# Mutating a minibinder against the acetyltransferase YhhY

Target, the GNAT family acetyltransferase YhhY from Geomicrobium (possibly one domain of it): MAAILEHQSKAKNQKPILIQTATVEYAEQITDFLRGIFKEAPYLLTAEDEFTNSYTDQERFLDRLYNQKNALALVAIHNDRVIGFLDFHGGNNKRNQHDGTLGMSVHKDWRNQGVGDELLKMLKQWAAKHLTIEKISLEVFSRNIGAIHLYIKHGFNQEGRKVNAIKMPDGSYSDLIIMGYATVK

Starting binder, 63 residues: MIKKANIVVEMKDDSWHETIPATEENIKKLVDKLIKMFKKLVKEFTIFIYVDHELDKKLYFKR

The predicted pose of the binder on its target:
């Protein structure tokens, strides 16, 4: 895994945030952070009771990303606490190793404060310098309107739609919107 | 390099999204179709028109 130089910034609420590579030292915090995310977030595939990672499972996950040259994991930090997490998984084959899939979560109290913008900025900067990665891809719920606007502003375009791909807890459906960003070298 | 337009229709609790080449003709044709379609489907919606990833226009509709 390529690492980034750490990046200090301020959220819109003027509180300092730090963007760093998510090394195994963050495994316990990331596990606890994700449990909180899956408990409350309406626009993620994983339900709370489906997230069963132990701290050891999370260590292995981060170690795997660290050792994969076309992958990256990032944390956003405020007062030594994880408030955001981004993972990027490049393809495992010669024909798709140039393209990777993005996942991102931000603590509910930090949403709309620019944390997602900073995480995406650092991923895009890393990808711009990367010898292999040429594309960042993602899937986002059609109901996650804020995220769609965020990705468009960061240069992503819509590439497709999986109709009724998500059955919401109330029995209604959401589409999955497929988006991609071509790296700028 | 061909610039892209991203057209987003925002409804209550859902959206529709398409990316097209950013020509005036393409944008007008798609937006006109979306207005006709969504006026029949929902009471209230907003069309966001992004040109080259920057918001160009925002059109609000309510019946």
């Amino acid at each position: 895994m390529a690492a980034i130089l750490e990046h200090q910034s301020k959220a819109k609420n003027q509180k300092p945030i730090l963007i760093q590579t998510a090394t195994v030292e963050y495994a316990e915090q990331i596990t606890d952070f994700l449990r909180g995310i899956f408990k409350e977030a309406p626009y993620l595939l994983t339900a709370e009771d489906e997230f069963t990672n132990s701290y050891t499972d999370q260590e292995r996950f981060l170690d795997r990303l660290y050792n994969q040259k076309n992958a990256l994991a990032l944390v956003a930090i405020h007062n030594d606490r994880v408030i955001g997490f981004l993972d990027f998984h490049g393809g495992n084959n010669k024909r798709n190793q140039h393209d990777g899939t993005l996942g991102m979560s931000v603590h509910k109290d930090w949403r709309n404060q620019g944390v997602g913008d900073e995480l995406l900025k650092m991923l895009k900067q890393w990808a711009a310098k990367h010898l292999t990665i040429e594309k960042i891809s993602l899937e986002v719920f059609s109901r996650n309107i804020g995220a769609i606007h965020l990705y468009i502003k960061h240069g992503f375009n819509q590439e497709g739609r999986k109709v009724n791909a998500i059955k919401m807890p109330d029995g209604s459906y959401s589409d999955l919107i497929i988006m991609g960003y071509a790296t700028v070298k | 390099m061909i610039k892209k337009a991203n057209i987003v229709v925002e409804m209550k609790d859902d959206s529709w999204h398409e990316t097209i080449p950013a020509t005036e003709e393409n944008i007008k044709k798609l937006v006109d179709k979306l207005i006709k379609m969504f006026k029949k489907l929902v009471k209230e919606f907003t069309i966001f028109i992004y040109v080259d990833h920057e918001l160009d226009k925002k059109l609000y509709f309510k019946r």

The site includes a target helix bearing Ile145, Ile148, His149 and Ile152, strand residues Asn157, Gln158, Arg161 and Met179, and loop residues Ser142, Arg143 and Gly155. The binder meets it with three strands and a loop. Below, residues numbered above 100 are the target's, and the rest are the binder's.

All structures and binding effects here are computed, and none is measured. Each trial mutates the best design so far, called the parent.

## Trial 1

Q: What does Phe48Gln do in the binder's third strand?

A: It is predicted to impair binding greatly, so the parent stays. Both side chains lie against target His149, and Glu10 even gains a hydrogen bond to that histidine. The contacts do not explain the loss, though a flexible amide may cover His149 less well than an aromatic ring.

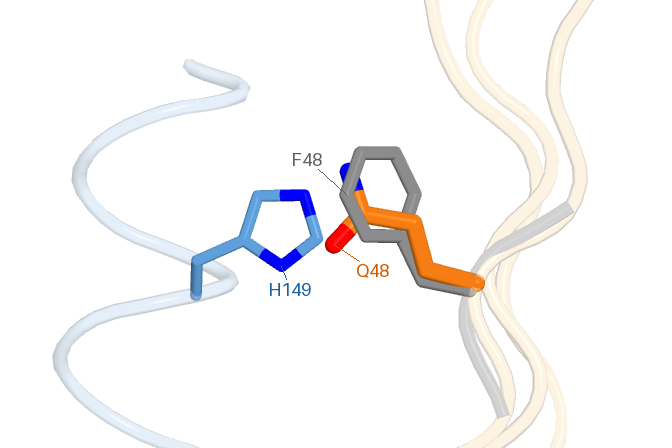
Phe48Gln beside target His149, with the old side chain gray, the new one orange and target residues blue. Only one of the repeated predictions is pictured each time, with dashes for its possible hydrogen bonds; the description keeps to bonds found in a majority of the models.

## Trial 2

Q: How does Glu18Leu + Thr19Asp fare in the second strand?

A: Predicted binding is far weaker, and both mutations are dropped. In the parent, Glu18 only grazes target Gln158, while Thr19 rests on Asn157 and Gln158 and hydrogen-bonds to the Gln158 backbone. The variant cannot be placed reliably. Losing threonine, which suits strands better than aspartate, is a plausible but untested cause.

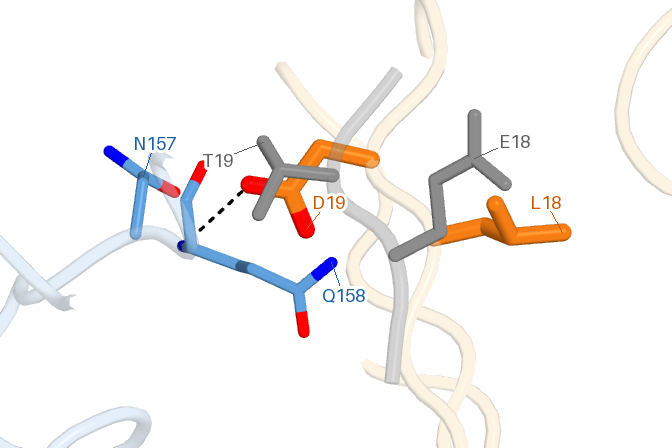
Glu18Leu + Thr19Asp near target Asn157 and Gln158.

## Trial 3

Q: What follows from Val8Ile + Glu10Pro in the first strand?

A: Predicted affinity is lower, and the parent stands. Position 8 shifts from target His149 to Ile152, while Pro10 keeps the contact with Ile145. Ser15 loses Ile145 and His17 loses Ile148. Asp14 gains a salt bridge to Arg161 but approaches the like-charged Asp175. Proline may distort the strand, although either mutation could be responsible.

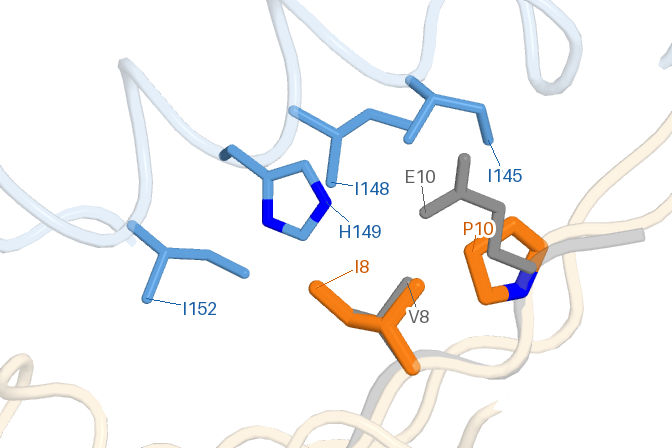
Val8Ile + Glu10Pro with target Ile145, Ile148, His149 and Ile152.

## Trial 4

Q: What is the effect of Glu10Lys + Thr19Gln?

A: The pair is predicted to impair binding severely and is discarded. Glu10 lies on target Ile145 in the parent, and Thr19 bonds to the Gln158 backbone. With the charge reversed at one position and the side chain lengthened at the other, no dependable binding arrangement emerges. Their effects cannot be separated.

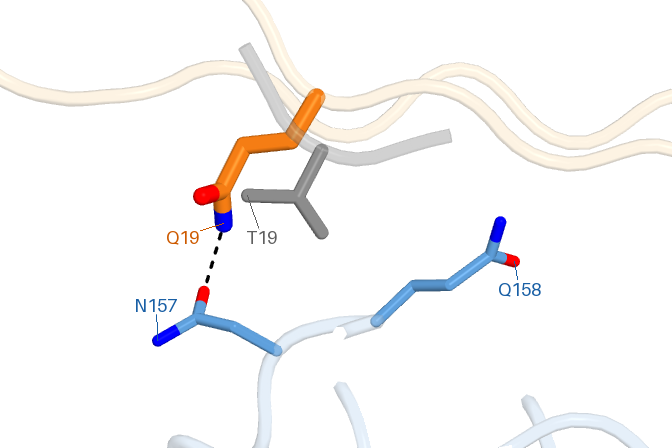
Thr19Gln beside target Asn157 and Gln158.

## Trial 5

Q: How do the loop mutations Asp13Tyr + His53Gln perform?

A: Predicted binding is much weaker, so neither is kept. Asp13 hardly reaches target Arg143 and Ile145, whereas His53 sits against Ile152 and Gly155 and hydrogen-bonds to Asn157. The variant's position is uncertain. Glutamine can form hydrogen bonds but may not replace the ring's packing; the bulky tyrosine could also interfere.

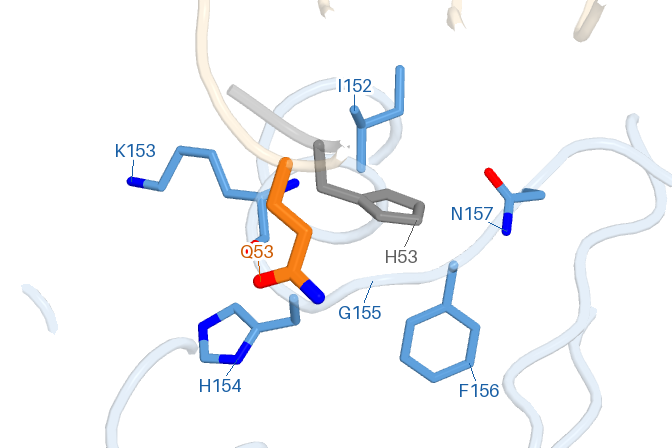
His53Gln with target Ile152, Gly155, Asn157 and their neighbors.

## Trial 6

Q: What does Ser15Asn do in the second strand?

A: It is predicted to improve binding, and this design becomes the parent. Ser15 bonds to the backbone of target Ser142, partly through its own backbone. Asn15 gives up that backbone pairing but hydrogen-bonds to the backbones of both Ser142 and Arg143, while still touching Ile145. Asp14 also gains a bond to the Arg143 backbone. A closer polar fit to this loop probably helps.

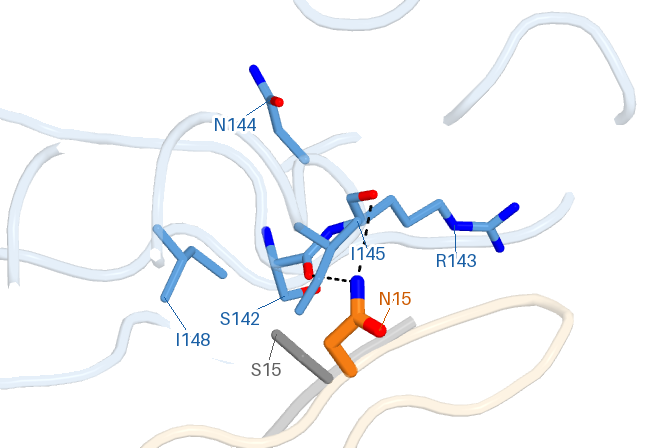
Ser15Asn beside target Ser142, Arg143 and Ile145.

## Trial 7

Q: What happens with Glu10Val?

A: Predicted affinity is far lower, and glutamate stays. Valine still touches target Ile145, but Val8 loses His149, and Asp14 and Asn15 lose their bonds to the Arg143 backbone. A new Asp14 salt bridge to Arg161 does not compensate. Glutamate's length or charge may help seat the binder, so a hydrophobic neighbor need not call for a hydrophobic side chain.

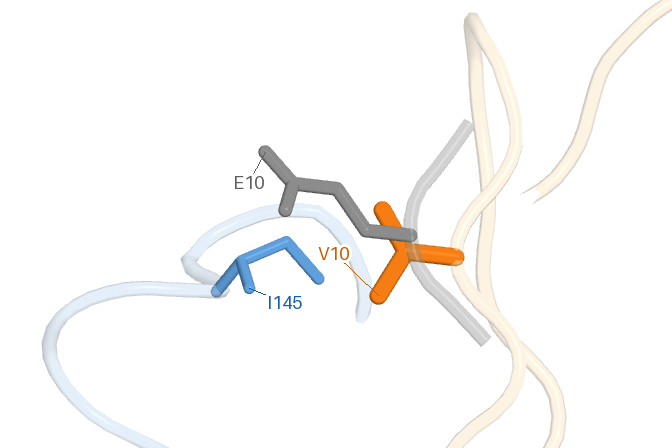
Glu10Val beside target Ile145.

## Trial 8

Q: How does Val8Ile + Asn15Pro compare with the parent?

A: Predicted binding is far weaker, and the pair is set aside. Ile8 touches target Ile152 as well as His149. Pro15 lies against Ser142, Arg143 and Ile145 without asparagine's hydrogen bonds. Asp14 trades its bonds to Ser142 and the Arg143 backbone for an Arg143 salt bridge, and Trp16 leaves Arg161. Proline cannot donate a hydrogen bond, which may matter here, though Ile8 could share the blame.

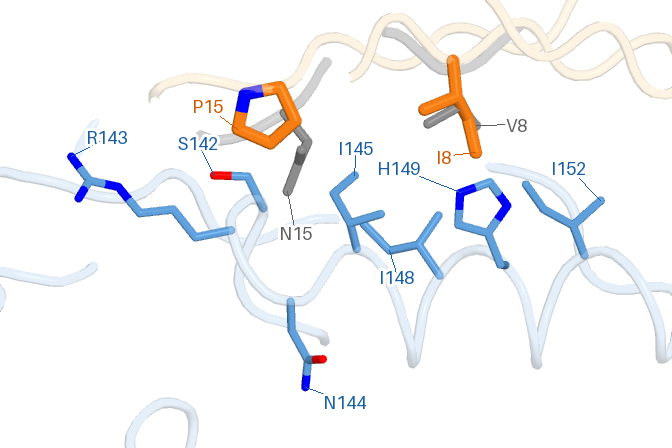
Val8Ile + Asn15Pro with target Ser142, Arg143, Ile145, His149 and Ile152.

## Trial 9

Q: What comes of Tyr50Trp in the third strand?

A: It is predicted to impair binding sharply, so tyrosine remains. Tyr50 hydrogen-bonds to target His149 and rests on both His149 and Ile152. With tryptophan, the binder has no reliable placement. The larger ring system lacks the hydroxyl and probably fits this stretch of helix poorly.

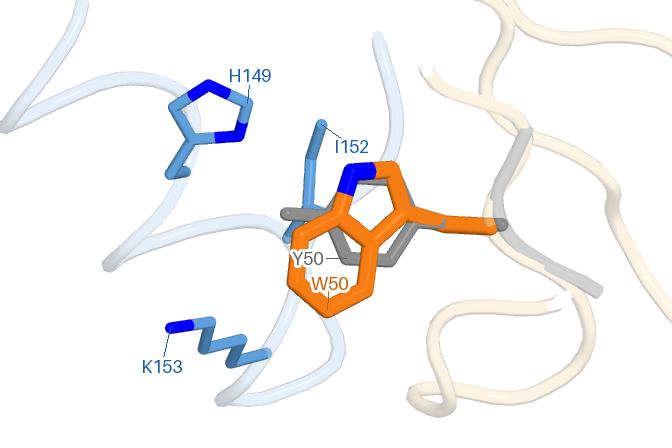
Tyr50Trp, with the variant laid onto the parent's pose, beside target His149, Ile152 and Lys153.

## Trial 10

Q: What is the result of Phe48Leu + His53Val?

A: Predicted affinity is much lower, and the parent is retained. Phe48 covers target His149, while His53 touches Ile152 and hydrogen-bonds to Asn157 and the Gly155 backbone. The variant's pose is unresolved. Valine's side chain cannot make such bonds and leucine lacks a flat ring, so either change could contribute.

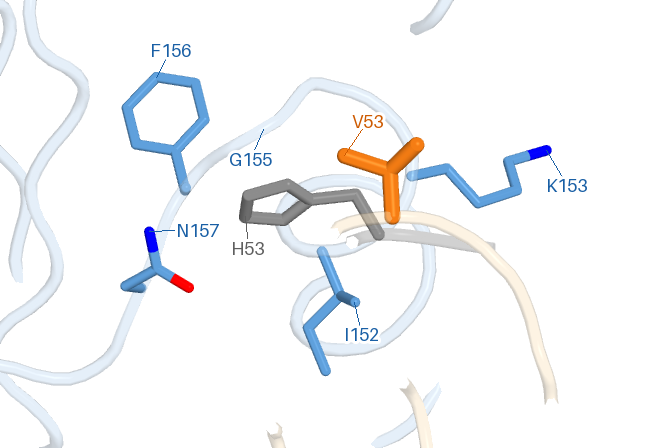
His53Val with target Ile152, Gly155, Asn157 and their neighbors.

## Trial 11

Q: What does Asn15Ala + Met37Lys do?

A: Predicted binding is stronger, and both mutations pass into the new parent. Ala15 gives up Asn15's contacts with target Arg143 and Ile145, but its backbone pairs with that of Ser142 and bonds to Arg161. Asp14 loses its Arg143 backbone bond and settles against Ser142. A small side chain may let the backbones meet more closely. Position 37, in the binder's helix, has no consistent target contact before or after, but an indirect contribution remains possible.

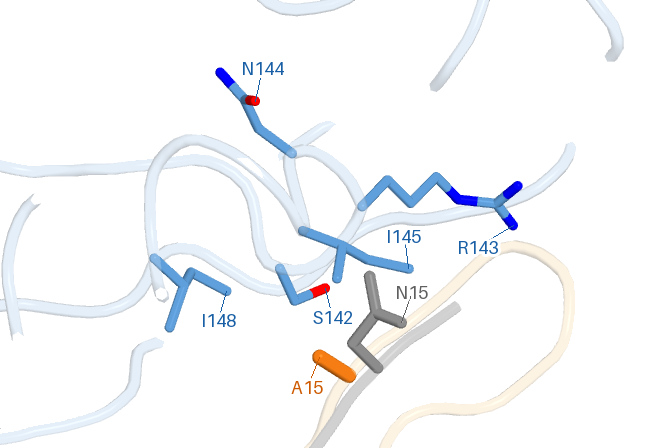
Asn15Ala beside target Ser142, Arg143 and Ile145.

## Trial 12

Q: How does Ala15Glu + Tyr50Gln fare?

A: The pair is predicted to impair binding heavily and is not kept. The binder adopts a different pose. Glu15 loses the backbone bonds to target Ser142 and Arg161 and merely brushes Asn112, Gly146 and His149. Gln50 still hydrogen-bonds to His149 and touches Ile152, but no longer packs against the histidine. A long, charged residue at 15, the missing ring at 50, or both may drive the shift.

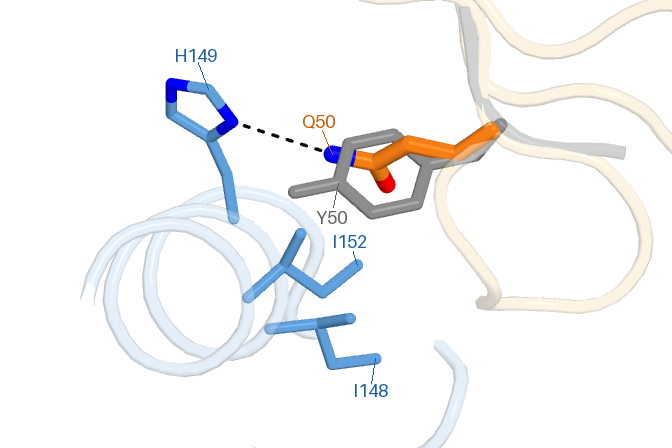
Tyr50Gln, with the parent laid onto the new pose, near target Ile148, His149 and Ile152.

## Trial 13

Q: What follows from Glu10Arg + Glu18Ile?

A: Predicted affinity is far lower, so the parent stands. Glu10's contact with target Ile145 and Glu18's faint one with Gln158 give way to a complex that cannot be modelled with confidence. Since valine alone at 10 is also predicted to impair binding, losing Glu10 is the likelier cause, though Ile18 is not cleared.

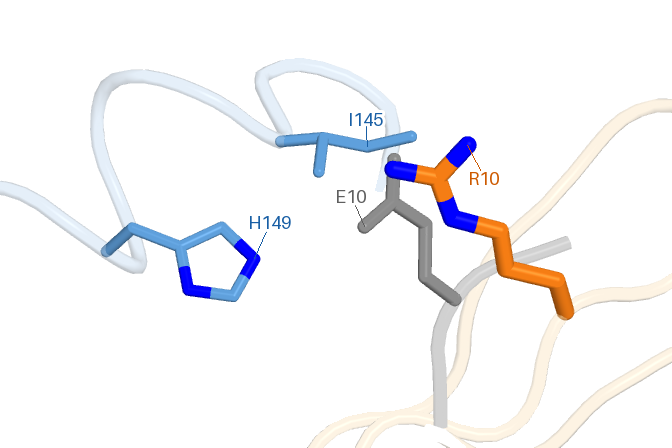
Glu10Arg, with the variant laid onto the parent's pose, beside target Ile145 and His149.

## Trial 14

Q: What is the effect of His17Phe + Phe48Leu?

A: Predicted binding is weaker, and both are dropped. Phe17 keeps histidine's contacts with target Ile148, Ile152, Gln158 and Met179, adding Ile177 and a backbone bond to Arg161. Leu48 still touches His149, while Thr19 stops packing against Gln158. The contacts offer no clear explanation. Losing the ring at 48 would fit trials 1 and 10, leaving Phe17's own effect unknown.

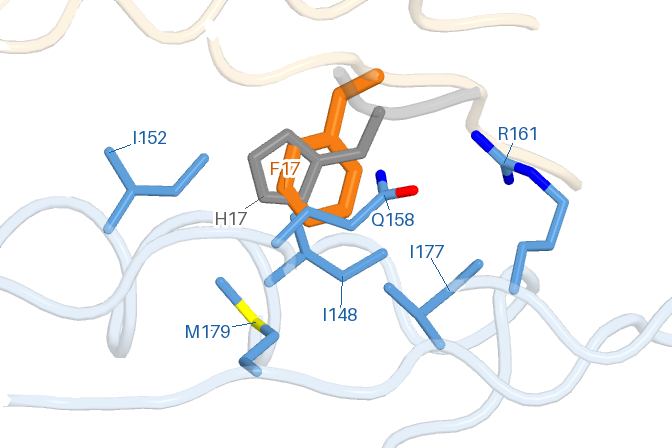
His17Phe among target Ile148, Ile152, Gln158, Arg161, Ile177 and Met179.

## Trial 15

Q: What does Trp16Tyr + His17Leu do in the second strand?

A: It is predicted to improve binding, and both mutations are carried forward. Tyr16 lies on target Arg161, as tryptophan does. Leu17 exchanges Ile148 for Ile177, keeping Ile152, Met179 and the backbone bond to Gln158, while Thr19 no longer packs against Gln158. Leucine plausibly suits this largely hydrophobic patch better than polar histidine, but neither mutation is tested alone.

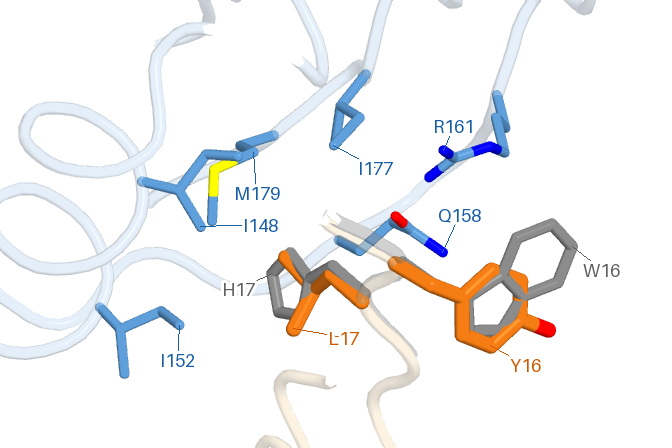
Trp16Tyr + His17Leu among target Ile148, Ile152, Gln158, Arg161, Ile177 and Met179.

## The best design

The best design comes from trial 15 and differs from the start by Ser15Ala + Trp16Tyr + His17Leu + Met37Lys. Its predicted binding is far stronger than the starting binder's, and its interface is modelled with confidence.

Final binder: MIKKANIVVEMKDDAYLETIPATEENIKKLVDKLIKKFKKLVKEFTIFIYVDHELDKKLYFKR

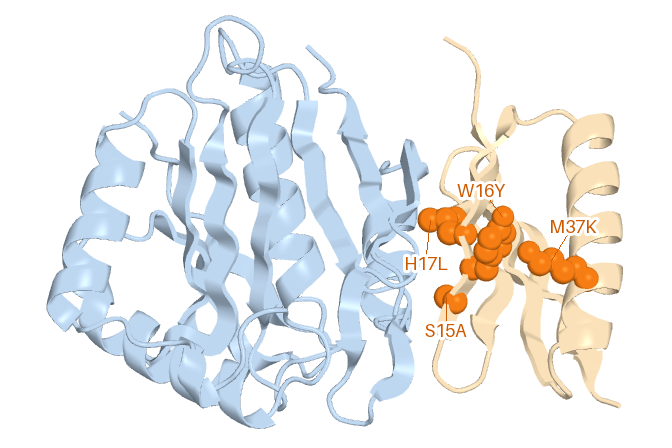
The final complex, with the target pale blue, the binder pale orange and the side chains that differ from the start as orange spheres.

## What this target wants

Along the binder's second strand, the predictions favor backbone bonding to target Ser142 and Gln158. That goes with small Ala15, an aromatic residue at 16 against Arg161, and Leu17 among Ile152, Ile177 and Met179. Asp14 and Thr19 add hydrogen bonds to Ser142 and Gln158, respectively. The support for Ala15, Tyr16 and Leu17 comes from paired mutations.

Around target His149, the predictions favor the rings of Phe48 and Tyr50, together with Val8 and Glu10. In the final model, Glu10 rests on Ile145 and hydrogen-bonds to His149. At target Asn157, they favor keeping His53 as a hydrogen-bond partner, alongside Asn6, which is never varied.

The clearest changes to avoid are Glu10Val, Phe48Gln and Tyr50Trp, each predicted to impair binding greatly on its own. Paired mutations also caution against proline or a positive charge at 10, proline or glutamate at 15, and replacing Thr19 or His53.